User: A tyrosine on one of the target's helices lies within the site this 63-residue minibinder is meant to cover. The target is a HEPN AbiU2-like domain-containing protein from Vibrionaceae, possibly just one domain of it.

Target: MSLEESIDYKQSIKFEMLRAEFAFSEFYRACSVRLANPEWQPDEKIKLHHFDAYARWCGHMYEAFKAFLIINPEVEVEGNTRDVSKIDAEMQKETTNIISSMDFNQGEVQPILEASFSTALRQIRNKCSFHCTTERSAISLLQSFLNQHHNVLLVIYMKFRNTPEYIGLEGIDTFGEIERFFDISTLVGSES

Starting binder: MTKKEKLKKAREIAKLANKREDADDDDYFYSDSLVFIIIEAVLGNIDKVSDDALNDMLKKLKS

Computed backbone of the complex, before any changes:
Amino acid sequence: MSLEESIDYKQSIKFEMLRAEFAFSEFYRACSVRLANPEWQPDEKIKLHHFDAYARWCGHMYEAFKAFLIINPEVEVEGNTRDVSKIDAEMQKETTNIISSMDFNQGEVQPILEASFSTALRQIRNKCSFHCTTERSAISLLQSFLNQHHNVLLVIYMKFRNTPEYIGLEGIDTFGEIERFFDISTLVGSES
Amino acid sequence: MTKKEKLKKAREIAKLANKREDADDDDYFYSDSLVFIIIEAVLGNIDKVSDDALNDMLKKLKS
């Protein structure tokens, strides 16, 4: 992989992490508000919003994690993103490394990595985050993931967010195209 | 602390955290400890959170 391709991938990872952060803060805020106000019954639209925020977080985290594995020279999936078995195996292996690197306080429970974690996360990305499918099982998939895997994903998210150098994002800025997207001077040709 | 007592403290933590978020105090809102407490409480797993973690977070949010 060329240096330029590696930088492009790292910018994409950073973009996915920013989108994951937006989605997570929406979900986390919803959790905090509901916990603080247990008598409130959120209406259907609010419940759908929380489902969507959690599903988006999962999807963006999967994309960020997968892209990180692709740029890792020790991973044999470079240039072949169709080998989901290799991606899943490497994701499980790297998740073990992340959990082992974390310092858990006395009495805190270290999250348990289930063998189904990577497959379940990929299924969330495929079925819960996009409009191309109307599968009834999307809500149950997301609930099952929350029940079984959320602590593992949370640890990964915190590692990626708090230690961006771990995923190679030290000194990586956002895409210049994003900054230019809403630049009126570029759109109307006022630049000299 | 009992599960009920822990949950009561987690609700107080959420109220204080929401008040700080409304005041745009960003330095505390996304600490790993705060996120852990809120998420575990909502999922019904507050027993996974130690007494010290809850009490330390309350002290931090009240200061």

Advisor: All structures and binding effects here are model predictions, and experiments might disagree. Each candidate is compared with the parent, the best design so far. Mutated residues are always the binder's.

User: Take Ala10→Leu/Ile38→Ala/Leu43→Tyr. In helix 1, Ala10 grazes target Leu35. In helix 2, Ile38 rests on target Tyr28, Cys31, Ser32 and Leu35, and Leu43 on Leu146 and His150. Would this candidate outbind the parent?

Advisor: Probably not; it is predicted to fall far short, with no reliable pose. Shrinking the well-packed Ile38 could leave a cavity, but the three effects cannot be separated.

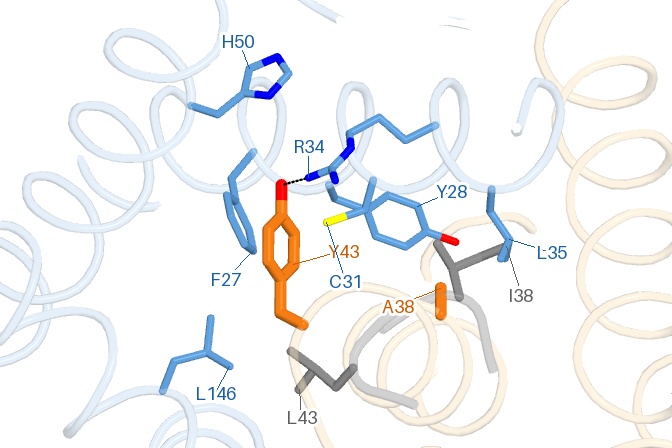
Leu43→Tyr and Ile38→Ala near target Tyr28, Cys31 and Leu146, with old side chains gray, new ones orange and target residues blue. Only one of the repeated predictions is pictured each time, with dashes for its possible hydrogen bonds; the text counts only contacts that most of the models share.

User: Ala14 sits against target Leu35 and Ala36. Asp32, in helix 2, touches target Met158, salt-bridges Arg161 and hydrogen-bonds to Asn162. Does Ala14→Gln/Asp32→Asn make the binder less effective?

Advisor: Yes, less effective in the prediction, and its placement is uncertain. Glutamine may crowd a snug spot, while neutral asparagine cannot form a salt bridge.

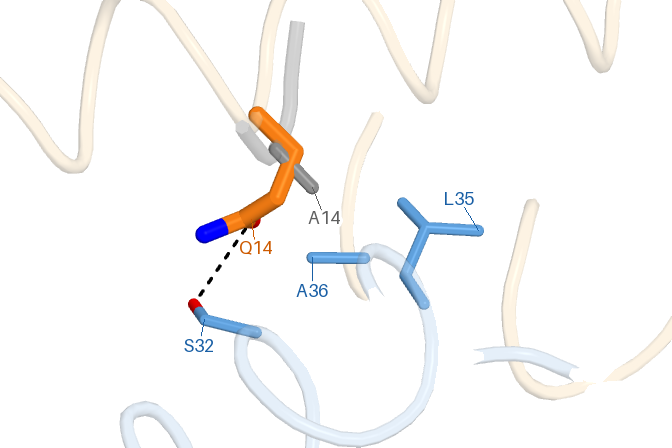
Ala14→Gln beside target Ser32, Leu35 and Ala36.

User: Tyr30, in the loop between the helices, leans on target Tyr28. How would you categorise Tyr30→His?

Advisor: Affinity-neutral, as modelled. Histidine finds no lasting partner, suggesting that the ring contact contributes little.

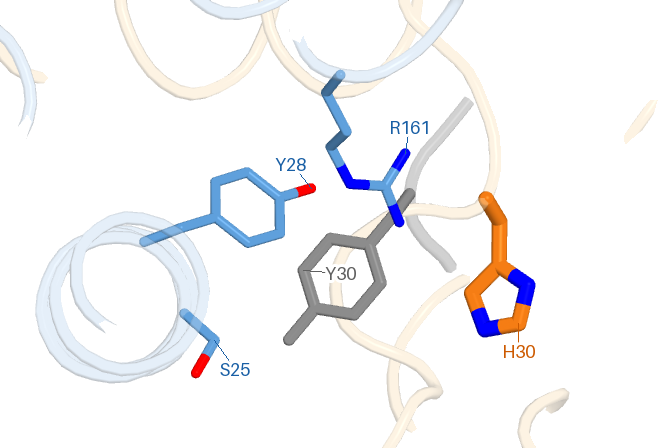
Tyr30→His with target Ser25, Tyr28 and Arg161.

User: Does Asp32→Tyr hurt or help, given the aspartate's contacts with target Met158, Arg161 and Asn162?

Advisor: It is predicted to help and becomes the parent. The pose shifts, and Tyr32 packs against target Phe104, Glu108, Leu154 and Val155 while hydrogen-bonding to the Val109 backbone. Binder Ser33 also gains a hydrogen bond to target Glu108. Covering this largely hydrophobic patch probably outweighs the lost salt bridge.

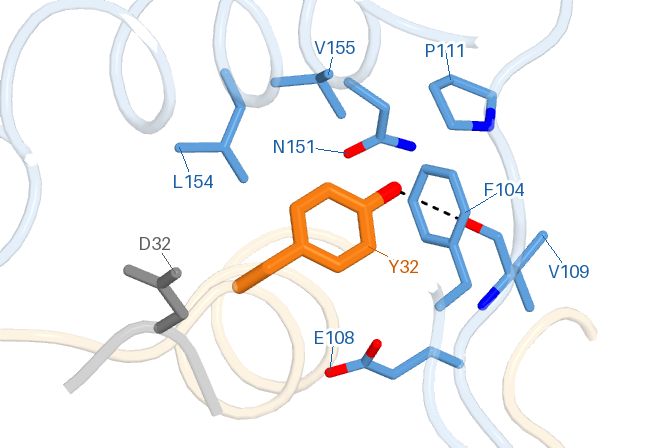
Asp32→Tyr among target Phe104, Val109, Leu154 and Val155.

User: Ala17, in helix 1, has no stable contact, and the binder's own Tyr28, in the loop, touches target Arg29. Is Ala17→Leu/Tyr28→Asp likely to be harmful?

Advisor: No, it is predicted to be beneficial, and both are kept. Leu17 reaches target Tyr28, while Asp28 has no steady partner. The added hydrophobic packing is a plausible cause, though neither mutation is tried alone.

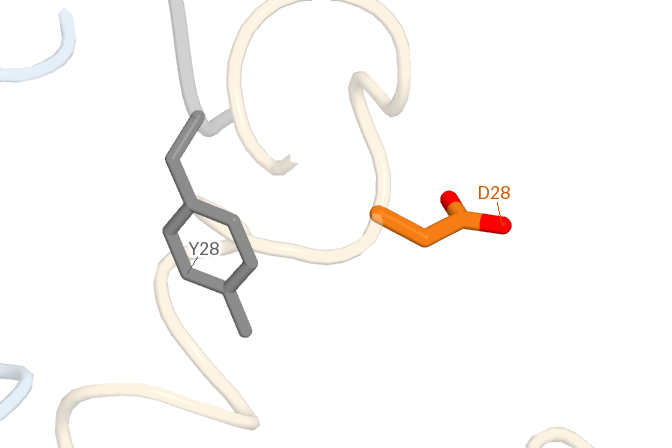
Tyr28→Asp, with the old binder laid onto the new pose and no target residue close enough to draw.

User: Leu17 rests on target Tyr28, Phe36 in helix 2 on target Val109 and Asn151, and loop residue Ser50 brushes target Gly107. Would Leu17→Tyr/Phe36→Ile/Ser50→Arg beat the parent?

Advisor: Probably not; computed binding is much worse. No dependable pose emerges, so contacts cannot explain it, although tyrosine and arginine both demand extra room.

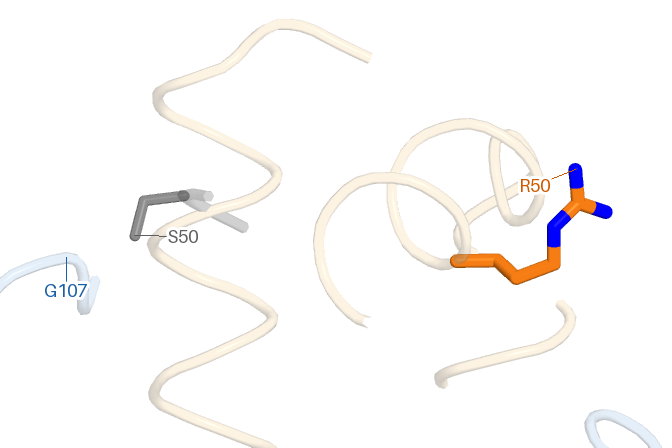
Ser50→Arg near target Gly107, with the candidate laid onto the parent's pose.

User: Phe36 still touches target Val109 and Asn151, and Val42, in helix 2, touches target Cys31. Does Phe36→Ala/Val42→Asp weaken binding?

Advisor: No, predicted binding improves, and this is the new parent. Asp42 keeps the Cys31 contact and adds a salt bridge to target Arg34, while Ala36 only skims the surface. Charge pairing, reduced crowding or both could be responsible.

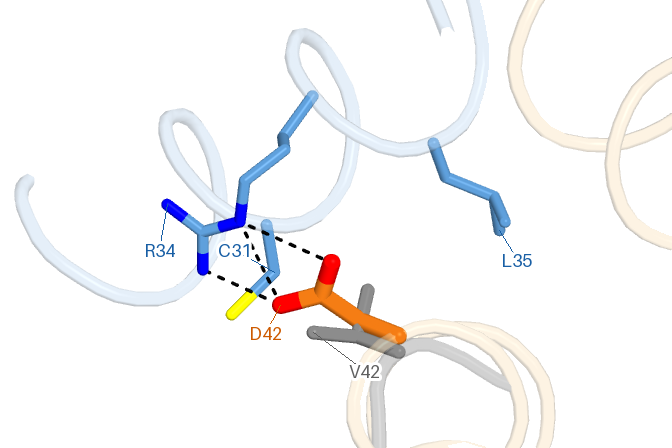
Val42→Asp with target Cys31, Arg34 and Leu35.

User: Ala10 grazes target Leu35, Asn18 in helix 1 hydrogen-bonds to the side chain and backbone of target Ser32, and Ala36 skims target Val109, Asn151 and Leu154. Which category fits Ala10→Leu/Asn18→Ile/Ala36→Val?

Advisor: Affinity-reducing, by prediction. Leu10 finds no steady partner, Val36 meets target Val109, and Ile18 packs on target Ser32 and Val33. Isoleucine cannot replace the amide's hydrogen bonds, which may matter, as may binder Leu17 losing target Tyr28.

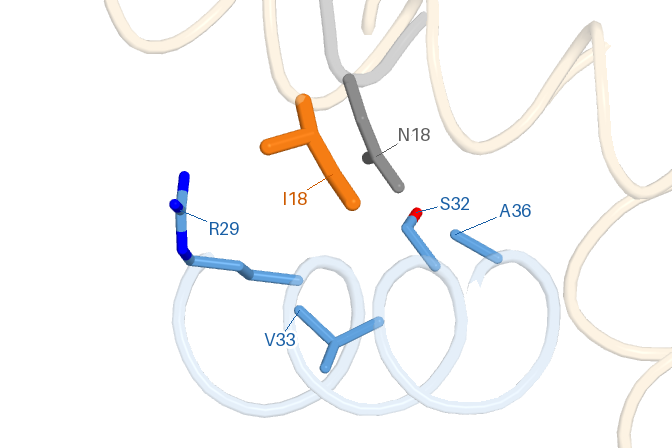
Asn18→Ile beside target Arg29, Ser32 and Val33.

User: Tyr30 now touches target Phe24, Tyr28 and Arg161. Does Tyr30→Asp hurt or help?

Advisor: Neither, in the model, so the parent stays. Asp30 trades that packing for a salt bridge to Arg161. Since histidine is also tolerated, this position seems permissive.

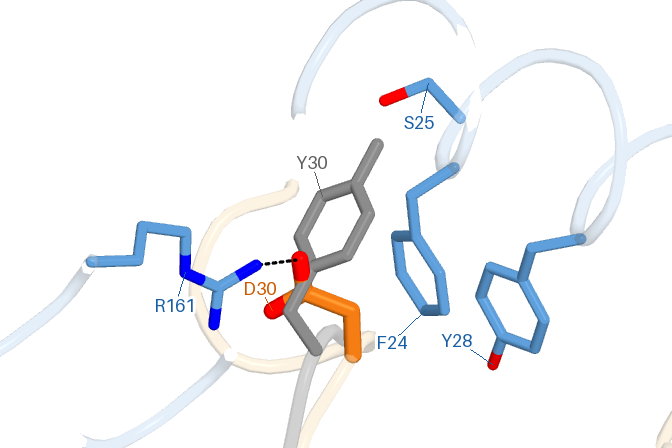
Tyr30→Asp with target Phe24, Tyr28 and Arg161.

User: Leu17 contacts target Tyr28; Val35, in helix 2, nestles among target Phe24, Tyr28, Leu154 and Met158; Ala36 lies lightly by target Val109. Is Leu17→Ala/Val35→His/Ala36→Tyr likely to do harm?

Advisor: Yes, the predicted harm is large. Ala17 loses its contact, His35 puts a polar ring among the same largely hydrophobic neighbours, and Tyr36 meets target Val109 and Asn151. Binder Asn18 also loses its hydrogen bond to the target Ser32 backbone. Any of these could contribute.

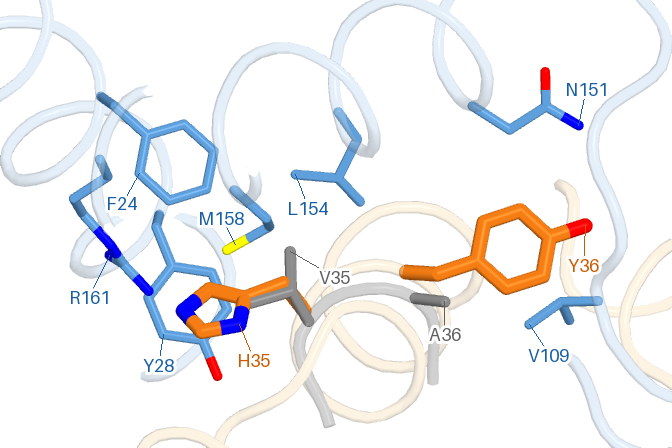
Val35→His and Ala36→Tyr near target Phe24, Tyr28, Val109 and Leu154.

User: In the loops, Asp28 has no steady partner, Phe29's backbone hydrogen-bonds to target Tyr28, and Ser50 touches target Gly107 and bonds to its backbone. Would Asp28→Leu/Phe29→Ala/Ser50→Thr outdo the parent?

Advisor: Most likely, yes, according to the prediction, and all three carry forward. Their contacts are unchanged, and binder Asp24 even approaches the like-charged target Glu21, so the contacts do not explain the gain.

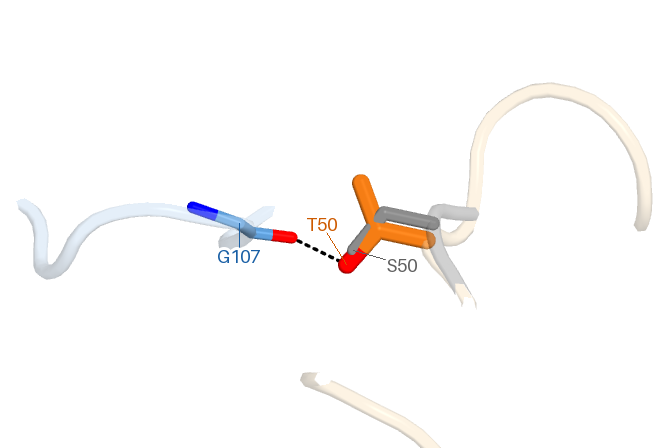
Ser50→Thr beside target Gly107.

User: Glu40, in helix 2, hydrogen-bonds to target Asn151. Does Glu40→Lys make the binder less effective?

Advisor: Yes, computed binding falls. Lys40 hardly reaches Asn151, and binder Ala36 and Thr50 lose packing. Lysine cannot accept a hydrogen bond as glutamate does, which may be the reason.

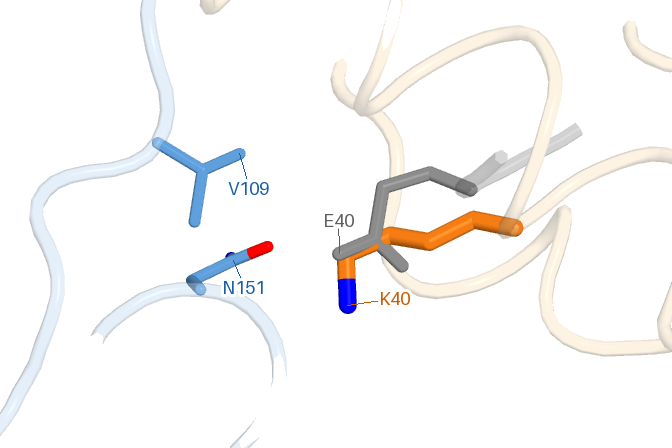
Glu40→Lys near target Val109 and Asn151.

User: Ile39, in helix 2, lies against target Phe27 and His150. How would you classify Ile39→Phe?

Advisor: As predicted to be affinity-neutral, so isoleucine stays. The ring keeps both partners and adds target Phe24, Tyr28, Cys31, Trp57 and Leu154. There seems to be room for it, but more contact brings no clear gain.

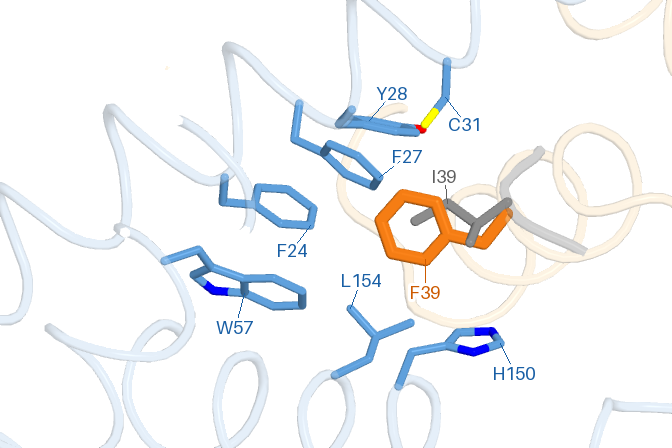
Ile39→Phe among target Phe24, Phe27, Trp57 and His150.

User: Tyr32 packs on the target's Phe104 patch and bonds to its Val109 backbone, Asp42 touches target Cys31 and pairs with Arg34, and Leu43 touches target Leu146. Does Tyr32→Phe/Asp42→Phe/Leu43→Glu hurt or help?

Advisor: It hurts, as modelled. Phe32 keeps most of the packing but lacks the hydroxyl for that bond. Phe42 touches target Cys31, Arg34 and His50 without a salt bridge, and Glu43 sets a charge against Leu146. Each is a plausible cost.

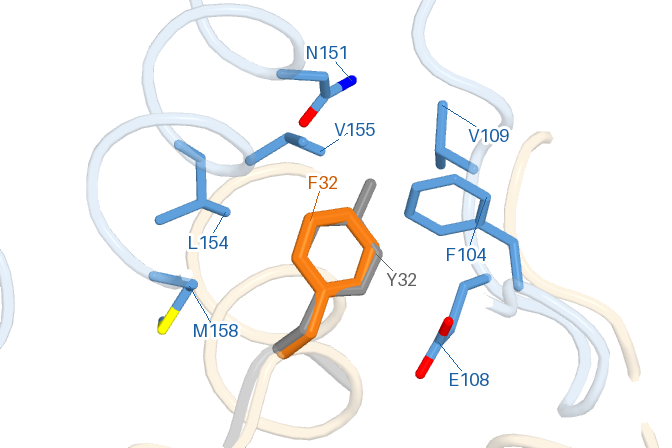
Tyr32→Phe among target Phe104, Val109, Leu154 and Val155.

User: With Leu43 resting on target Leu146, is Leu43→Tyr alone likely to be harmful?

Advisor: Yes, it is predicted to be. Tyr43 keeps Leu146, adds target Phe27, Cys31 and Arg34, and hydrogen-bonds to Arg34. These richer contacts do not account for the decline.

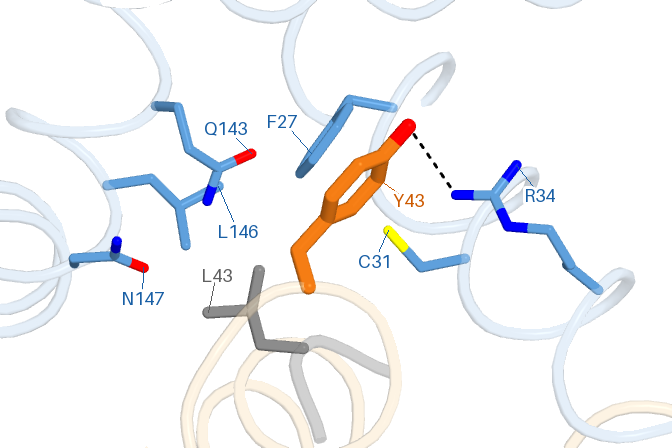
Leu43→Tyr with target Phe27, Cys31, Arg34 and Leu146.

User: Which design is best overall, and what does this target want?

Advisor: The best carries Ala17→Leu/Tyr28→Leu/Phe29→Ala/Asp32→Tyr/Phe36→Ala/Val42→Asp/Ser50→Thr. It is predicted to bind far better than the start, with a confidently modelled interface.

Final binder: MTKKEKLKKAREIAKLLNKREDADDDDLAYSYSLVAIIIEADLGNIDKVTDDALNDMLKKLKS

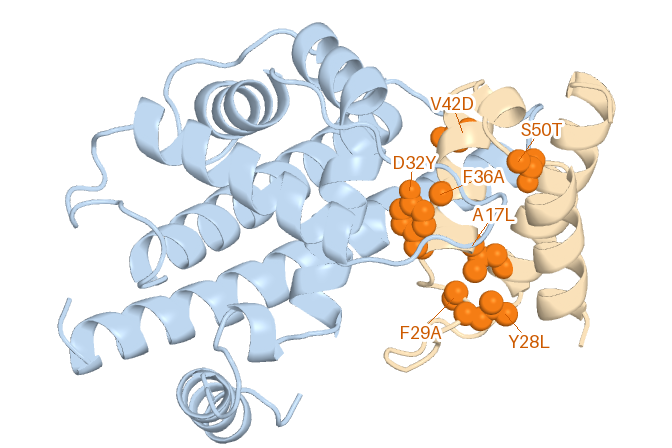
The final complex, with the target pale blue, the binder pale orange and side chains that differ from the start as orange spheres.

The predictions most clearly favor tyrosine at binder position 32, covering target Phe104, Leu154 and Val155 and bonding to the Val109 backbone. Glutamate at 40, facing target Asn151, fares better than lysine, and leucine at 43, on target Leu146, better than tyrosine. Position 39 accepts isoleucine or phenylalanine, and position 30 is tolerant.

On less direct evidence from combined mutations, they favor aliphatic binder residues Leu17, Val35 and Ile38 around target Tyr28, and small alanines at 14 and 36. They also favor binder Asn18 for hydrogen bonds to target Ser32, Asp42 opposite target Arg34, and Thr50 by target Gly107. They argue against placing polar side chains in the hydrophobic core of the site, giving up those polar pairings, or adding bulk merely to gain contacts.